The target was a B3 domain-containing protein from Forsythieae.

Target sequence: MDTDQGKNIVLLGDKPLAAEFHRQSFFKVLLCDANFEQVRIPSGFLLHAQVTEEPFGVRTLTGPSGHKWKVKLSIEGKNIYIKDGWQRFYRENSLKDYDFLVFRQCGNFNFDVQIFDKRGVEKTNR

Starting minibinder sequence: MEETEEEKNARLFQEKIAEVLKEAVKLGEEVKGKYKSMSKEEKLEVEDRMDQIIAWIKEFEEKLAQ

Predicted starting complex, target first:
């Protein structure tokens, strides 16, 4: 069984698998000055995501090791940010400038998060 | 030895990520040290530009899936 479809393949909401589960994803490159306190969910993601209409309440970010961090979304005009709890995720996953993140939707604004450093190497220890 | 289709797609995707990261780094360096003093509108413009650069990865991913 080839369940580990190529060790070099990043787990993105790949179309074959995502189409079966309707998972949407978005990407972020971190700038500490902009992203230490919060992360904006791109409007392009919001247009195509399964939207619950209510981003309120506690949400879960699941890191590469399966650890879960609780966050809350903040609404500022038309923008939705991952905010409360984000700083803890940032620190505990040792995020740095220019780390590359993939957020894969798990329903109701919960996300699986893959983390890559600025060289493109996946960070899987957390 | 011929790489598999899966290995080829992974390599091409990693190369695209590296390319896009170079552009993101250029933007990041452009605003380094200035971001916190920017107006709210200027900060949103930077976030929009970064999101546009990163969207190149998503577009490439969709092309590989075709």
């Amino acid at each position: 069984m080839d369940t580990d479809q190529g060790k070099n393949i990043v787990l993105l909401g790949d179309k074959p698998l995502a189409a079966e589960f309707h998972r949407q994803s978005f990407f972020k490159v971190l700038l500490c000055d902009a992203n230490f306190e919060q992360v904006r969910i791109p409007s392009g993601f919001l247009l195509h995501a399964q939207v619950t209409e209510e981003p309120f309440g506690v949400r879960t970010l699941t890191g590469p090791s399966g650890h879960k961090w609780k966050v809350k979304l903040s609404i500022e005009g038309k923008n939705i940010y991952i905010k409360d709890g984000w700083q803890r995720f940032y620190r505990e996953n040792s995020l740095k400038d220019y780390d590359f993140l993939v957020f894969r939707q798990c329903g109701n604004f919960n996300f699986d998060v893959q983390i890559f450093d600025k060289r493109g190497v996946e960070k899987t220890n957390r | 030895m011929e790489e598999t289709e899966e290995e080829k797609n992974a390599r091409l995707f990693q190369e695209k990520i590296a390319e896009v990261l170079k552009e993101a780094v250029k933007l990041g360096e452009e605003v380094k040290g200035k971001y916190k003093s920017m107006s709210k509108e200027e900060k949103l413009e930077v976030e929009d530009r970064m999101d546009q650069i990163i969207a190149w990865i998503k577009e490439f991913e969709e092309k590989l899936a075709q």

Every structure and binding outcome described here was predicted by computation, and none was measured in an assay.

Round 1 made two replacements in the binder's second helix, D51Q and I54V, and the pair was predicted to be helpful. D51 had formed salt bridges with the target's K28 and R40 and rested against P42. Neutral Q51 instead hydrogen-bonded to the backbone of target F27. I54 had lain against target F27, K28 and V29, whereas the smaller V54 met F27 and F100. The binder shifted, adding contacts from its I17, A18 and M50 to target G120, R119 and V29, respectively. Valine may have let the helix settle closer to the aromatic patch, though neither replacement was tested alone. This design became the baseline.

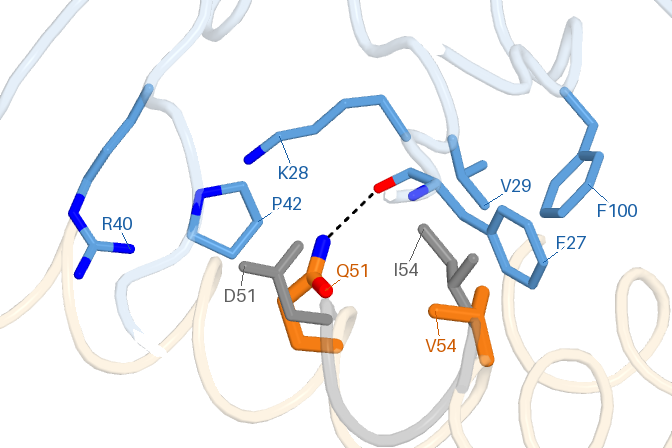
I54V and D51Q near target F27, K28, R40 and F100, with old side chains in gray, new ones in orange and target residues in blue. Here and below, any dashes link polar atoms that lie close in one sampled model; the text counts only contacts that most of the models share.

In round 2, I17V, K36R and L44Y together were computed to be unfavorable. I17, in the first helix, had reached target F100, F116 and G120, and the shorter valine lost F116. In the loop, R36 only grazed target D33, which K36 had contacted more fully. Y44, like the leucine before it, made only marginal contact. Thinner hydrophobic packing at 17 was a plausible cost, and the baseline stayed.

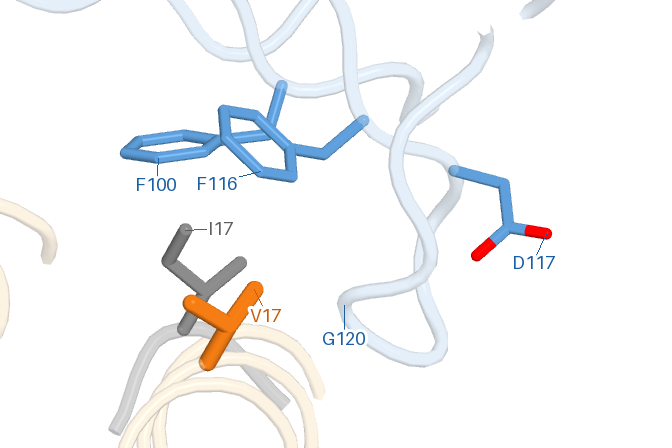
I17V beside target F100, F116 and G120.

Round 3 tried E19N and E62D, which were predicted to be very harmful. Neither position held a steady target contact before or after, although binder A18 lost its contact with target R119. The contacts explained little here. Asparagine and aspartate both favor helices less than glutamate does, so the cost may have lain in the binder's own fold.

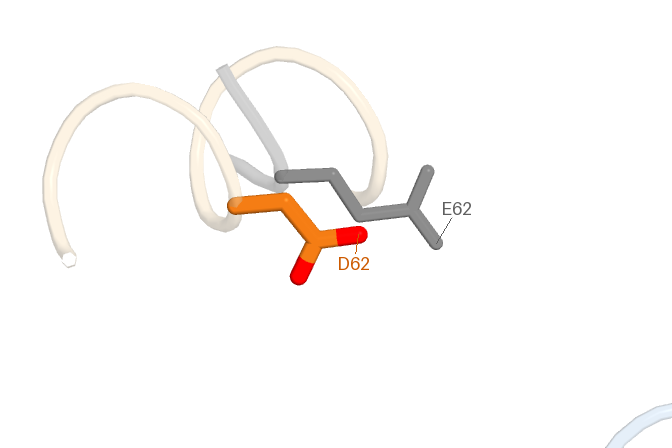
E62D, with no target residue near enough to be drawn.

E7D, E15S and G28E, all in the first helix, came in round 4 and were predicted to be severely damaging. No reliable binding arrangement emerged. E7 and E15 had had no lasting contact with the target, while G28 had just brushed its L31 and Y98. A charged side chain may not have fitted where glycine sat, but the other two replacements could also have weakened the helix.

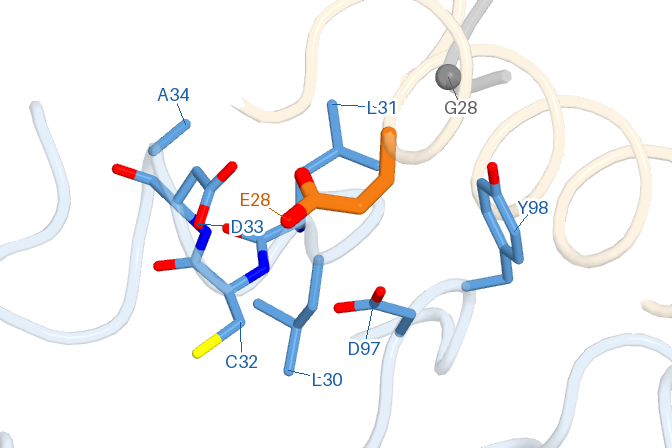
G28E laid onto the earlier design's pose, near target L31 and Y98.

For round 5, the combination of R11Y, V54I and E61D was computed to be strongly unfavorable. Binder position 11 stayed clear of the target. Restoring isoleucine at 54 traded target F100 for V29, and the binder moved. E61 had formed a salt bridge with target R104, but D61 merely skimmed P16. Aspartate kept the charge while shortening the reach, which may have put the arginine out of range.

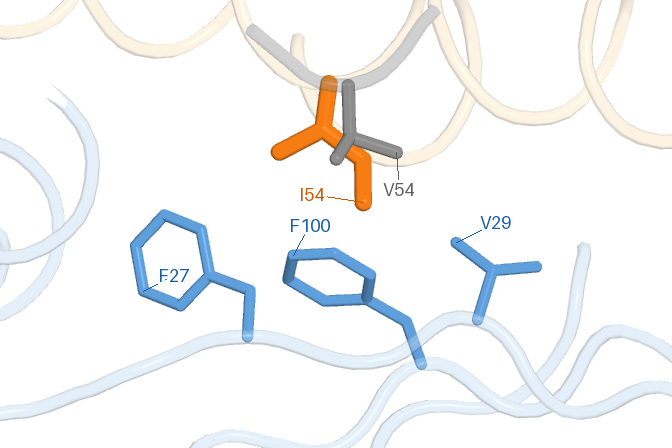
V54I among target F27, V29 and F100.

Round 6 paired E47S with E62D, a combination predicted to be harmful. E47, in the second helix, had made salt bridges with target K28 and R40, and serine kept only a hydrogen bond to R40. D62 came faintly into contact with target H22, and binder A18 lost target R119. With neutral Q51 already in the baseline, removing E47 may have left too little negative charge facing this basic patch, though E62D could have contributed.

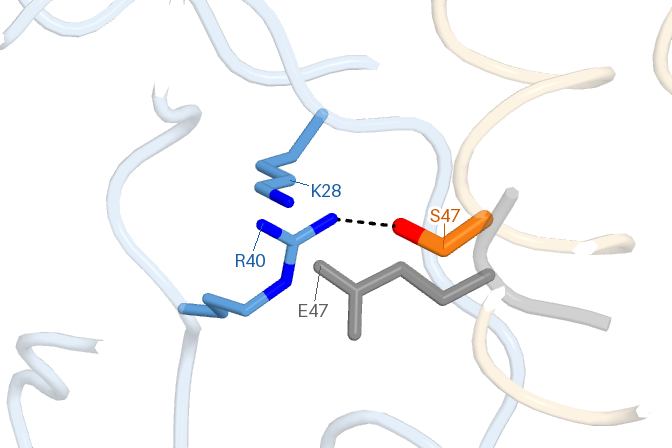
E47S next to target K28 and R40.

Round 7 brought E7A, R11L and E47K, and the set was predicted to be highly damaging. The complex could not be modelled with confidence. Binder positions 7 and 11 had offered no steady contacts to lose, whereas E47 had paired with target K28 and R40. Putting lysine opposite those positive residues suggested repulsion as the likeliest cause.

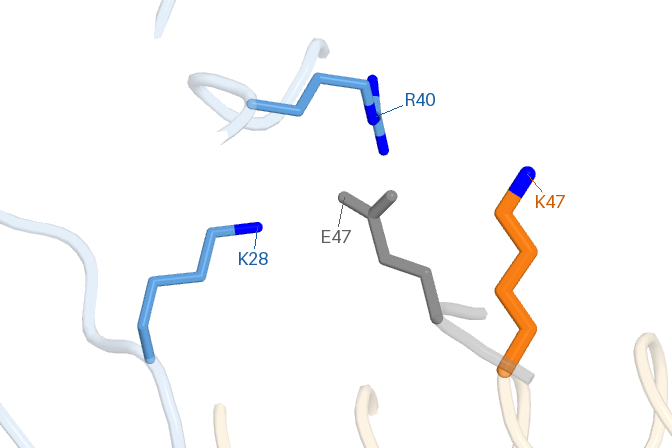
E47K with target K28 and R40.

A10E and L64Y, in round 8, were computed to be very unfavorable. These positions, early in the first helix and late in the second, had no consistent target contact in either design, yet the binder changed its placement. The contacts did not account for the result or show which replacement was responsible.

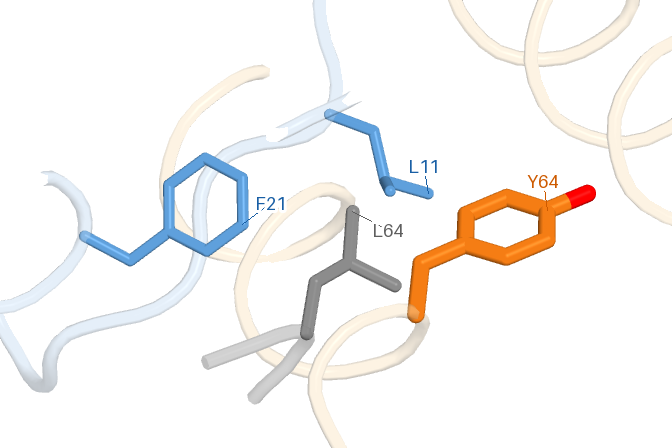
L64Y with target L11 and F21.

In round 9, A10E returned with K58F, and the two were predicted to be very harmful. E10 again stayed off the target. K58 had hydrogen-bonded to target S25, including its backbone, and lain along F27. Phenylalanine contacted target F21 and F27 but could not supply those hydrogen bonds. The binder shifted, losing both the bridge from its E61 to target R104 and the contact from its A18 to R119. The polar tip of lysine seemed to matter, although A10E clouded that inference.

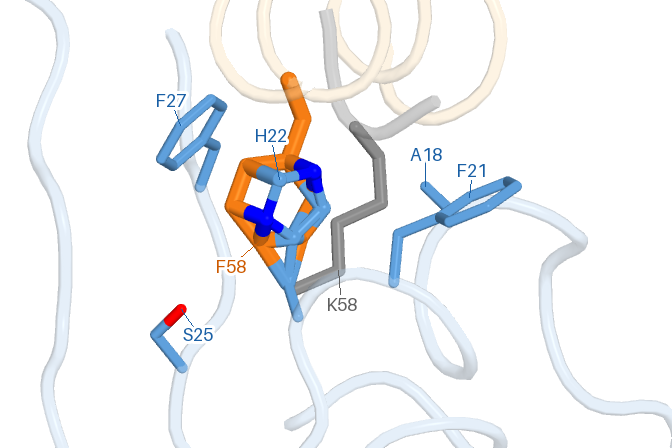
K58F near target F21, S25 and F27.

Round 10 combined A10P and V25T, which were predicted to be damaging. P10 made no steady target contact, T25 kept valine's contact with target Y98, and binder G33 even gained a backbone hydrogen bond to target D33. The cost was not evident from those contacts. Proline may have disturbed the first helix, or the more polar threonine may have suited the tyrosine ring less well.

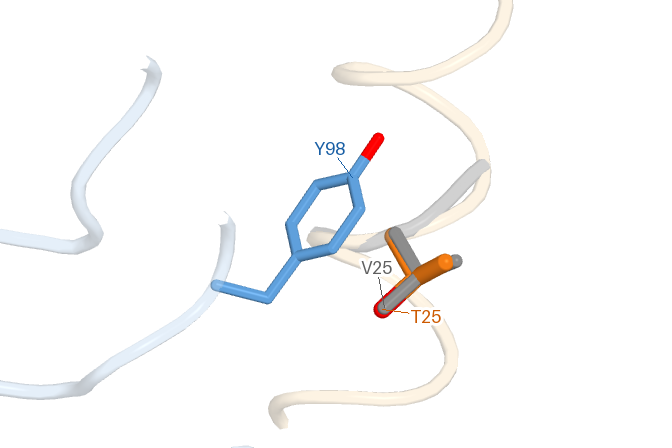
V25T beside target Y98.

The round 11 replacements, F13M and I17L, were computed to be strongly unfavorable. The prediction settled on no dependable complex. In the baseline, binder F13 had covered target V102 and F116, while I17 on the next helical turn met F100, F116 and G120. Both new residues were still hydrophobic, so shape may have mattered, perhaps through the loss of the flat ring at 13.

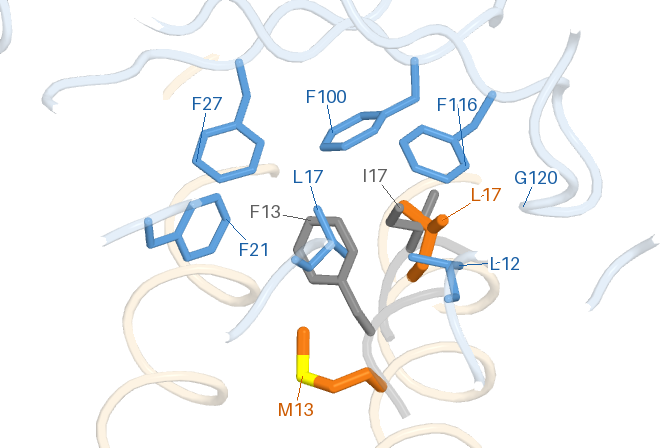
I17L and F13M near target F100, F116 and G120.

R11K, F13Q and I57F were predicted to be harmful in round 12. K11 remained away from the target. Polar Q13 kept target F116 but lost V102. F57 touched the same target F27 and F100 as isoleucine had, so the extra bulk found no new partner. Binder K58 also lost its hydrogen bond to target S25, and A18 its contact with R119. The result again fitted a preference for phenylalanine at 13, without isolating it.

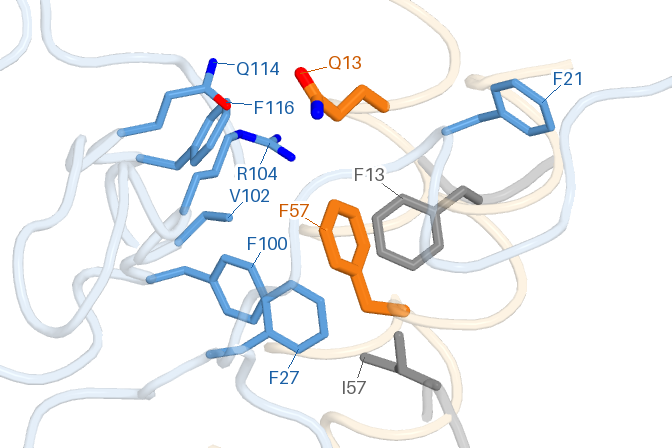
I57F and F13Q with target F27, F100, V102 and F116.

Round 13 tested I17L with L21M, and this pair was predicted to be tolerated, leaving the design about level with the baseline. L17 retained target F100, F116 and G120. M21 kept leucine's contacts with target V29, F100 and K118 and added Y98, while binder G33 gained a backbone hydrogen bond to target D33. These positions apparently accepted similarly sized hydrophobic residues, which pointed toward F13M, or its pairing with I17L, as the trouble in round 11. Neither replacement was carried forward.

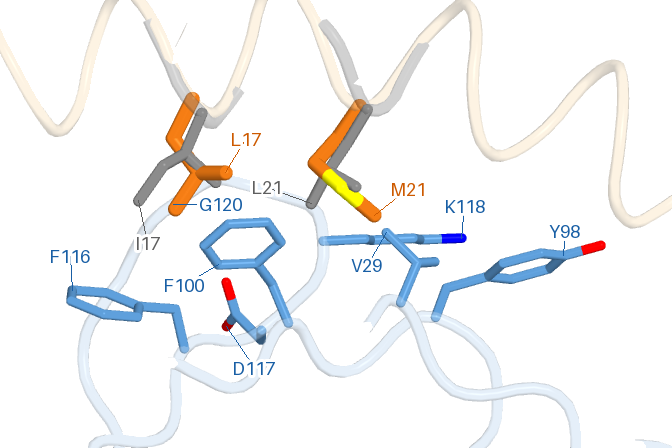
L21M and I17L near target V29, Y98, F100 and F116.

In round 14, E6Y, E7A and E61S were computed to be highly unfavorable. Binder Y6 picked up a contact with target L11, and position 7 still had none. S61 gave up the salt bridge to target R104 and only brushed L17 and F21. As with aspartate in round 5, a shorter residue at 61 failed to hold the arginine, suggesting that glutamate's length and charge were both useful.

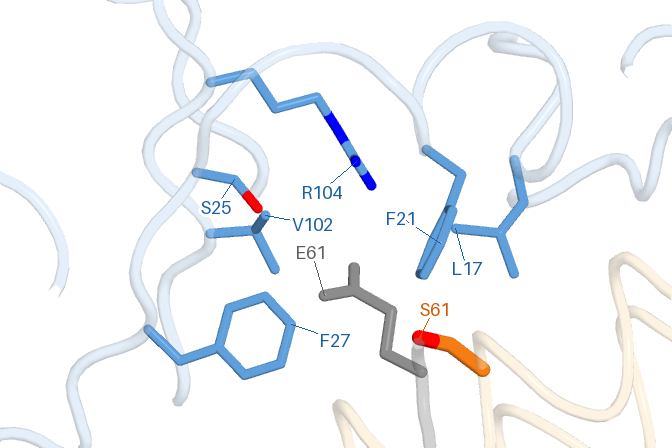
E61S near target L17, F21 and R104.

Round 15 joined E47S, Q51D and L64Y, which together were predicted to be advantageous. S47 exchanged the salt bridges to target K28 and R40 for a hydrogen bond to R40. D51 gave up glutamine's bond to the target F27 backbone, but recovered the bridges to K28 and R40 and the contact with P42. Y64 lay against target Q114 and hydrogen-bonded to it, where leucine had made no steady contact. Binder K40 also gained a salt bridge to target E76, while A18 lost R119.

E47S and L64Y had each appeared in a poorer design, so context seemed important. Here D51 could take over the charge pairing that serine abandoned, which was impossible in round 6. All three replacements entered the new baseline.

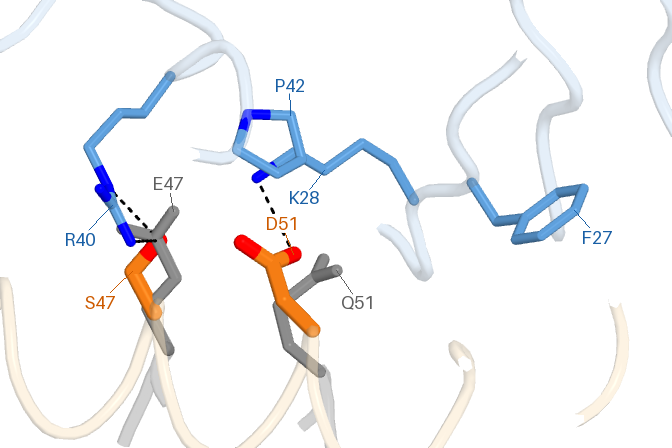
Q51D and E47S with target F27, K28, R40 and P42.

V25T, K58F and E61L made up round 16 and were predicted to be severely damaging. No trustworthy placement of the binder was found. V25 had contacted target Y98, and K58 had bonded to target S25 and lain against F27. E61 had bonded to S25, touched F27 and V102, and bridged to R104. Hydrophobic residues at 58 and 61 could not provide those polar links, a likely reason for the loss. The baseline was kept.

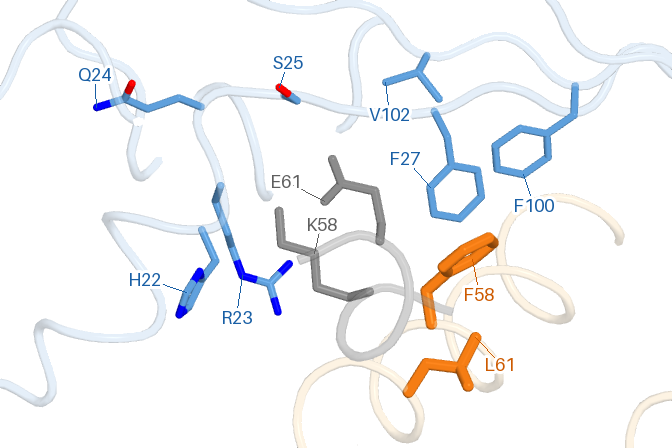
K58F and E61L near target S25, F27 and V102.

The best design overall was the one from round 15. It differed from the start by E47S, I54V and L64Y, with position 51 back at aspartate. It was predicted to bind far better than the starting design, and its interface was modelled with confidence.

Final sequence: MEETEEEKNARLFQEKIAEVLKEAVKLGEEVKGKYKSMSKEEKLEVSDRMDQIVAWIKEFEEKYAQ

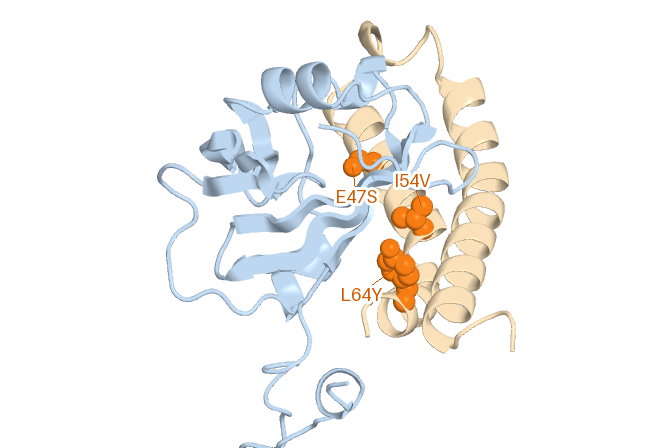
The whole final complex, with the target in pale blue, the binder in pale orange and side chains differing from the start as orange spheres.

For this target, the predictions favored a hydrophobic center with well-placed polar residues around it. Binder F13, I17, L21, V54 and I57 covered the target's F27, V29, F100, V102 and F116. The favored pattern was an aromatic ring at 13, medium hydrophobic residues at 17 and 21, compact valine at 54 and isoleucine at 57. Binder V25 and E29 attended to target Y98, and loop residue Y35 met target D33 and A34.

Around that center, the predictions favored acidic side chains facing target K28 and R40, supplied by binder D48 and D51 with S47 alongside. They also favored lysine at 58 for target S25, full-length glutamate at 61 for R104 and, in this setting, tyrosine at 64 for Q114. They argued against a positive charge at 47, neutralizing both 47 and 51, a large residue at 28, and removing the polar ends of 58 and 61. Replacements away from the interface also called for caution, especially those that weaken helices. Because every round changed several residues, these single-position preferences remained inferences.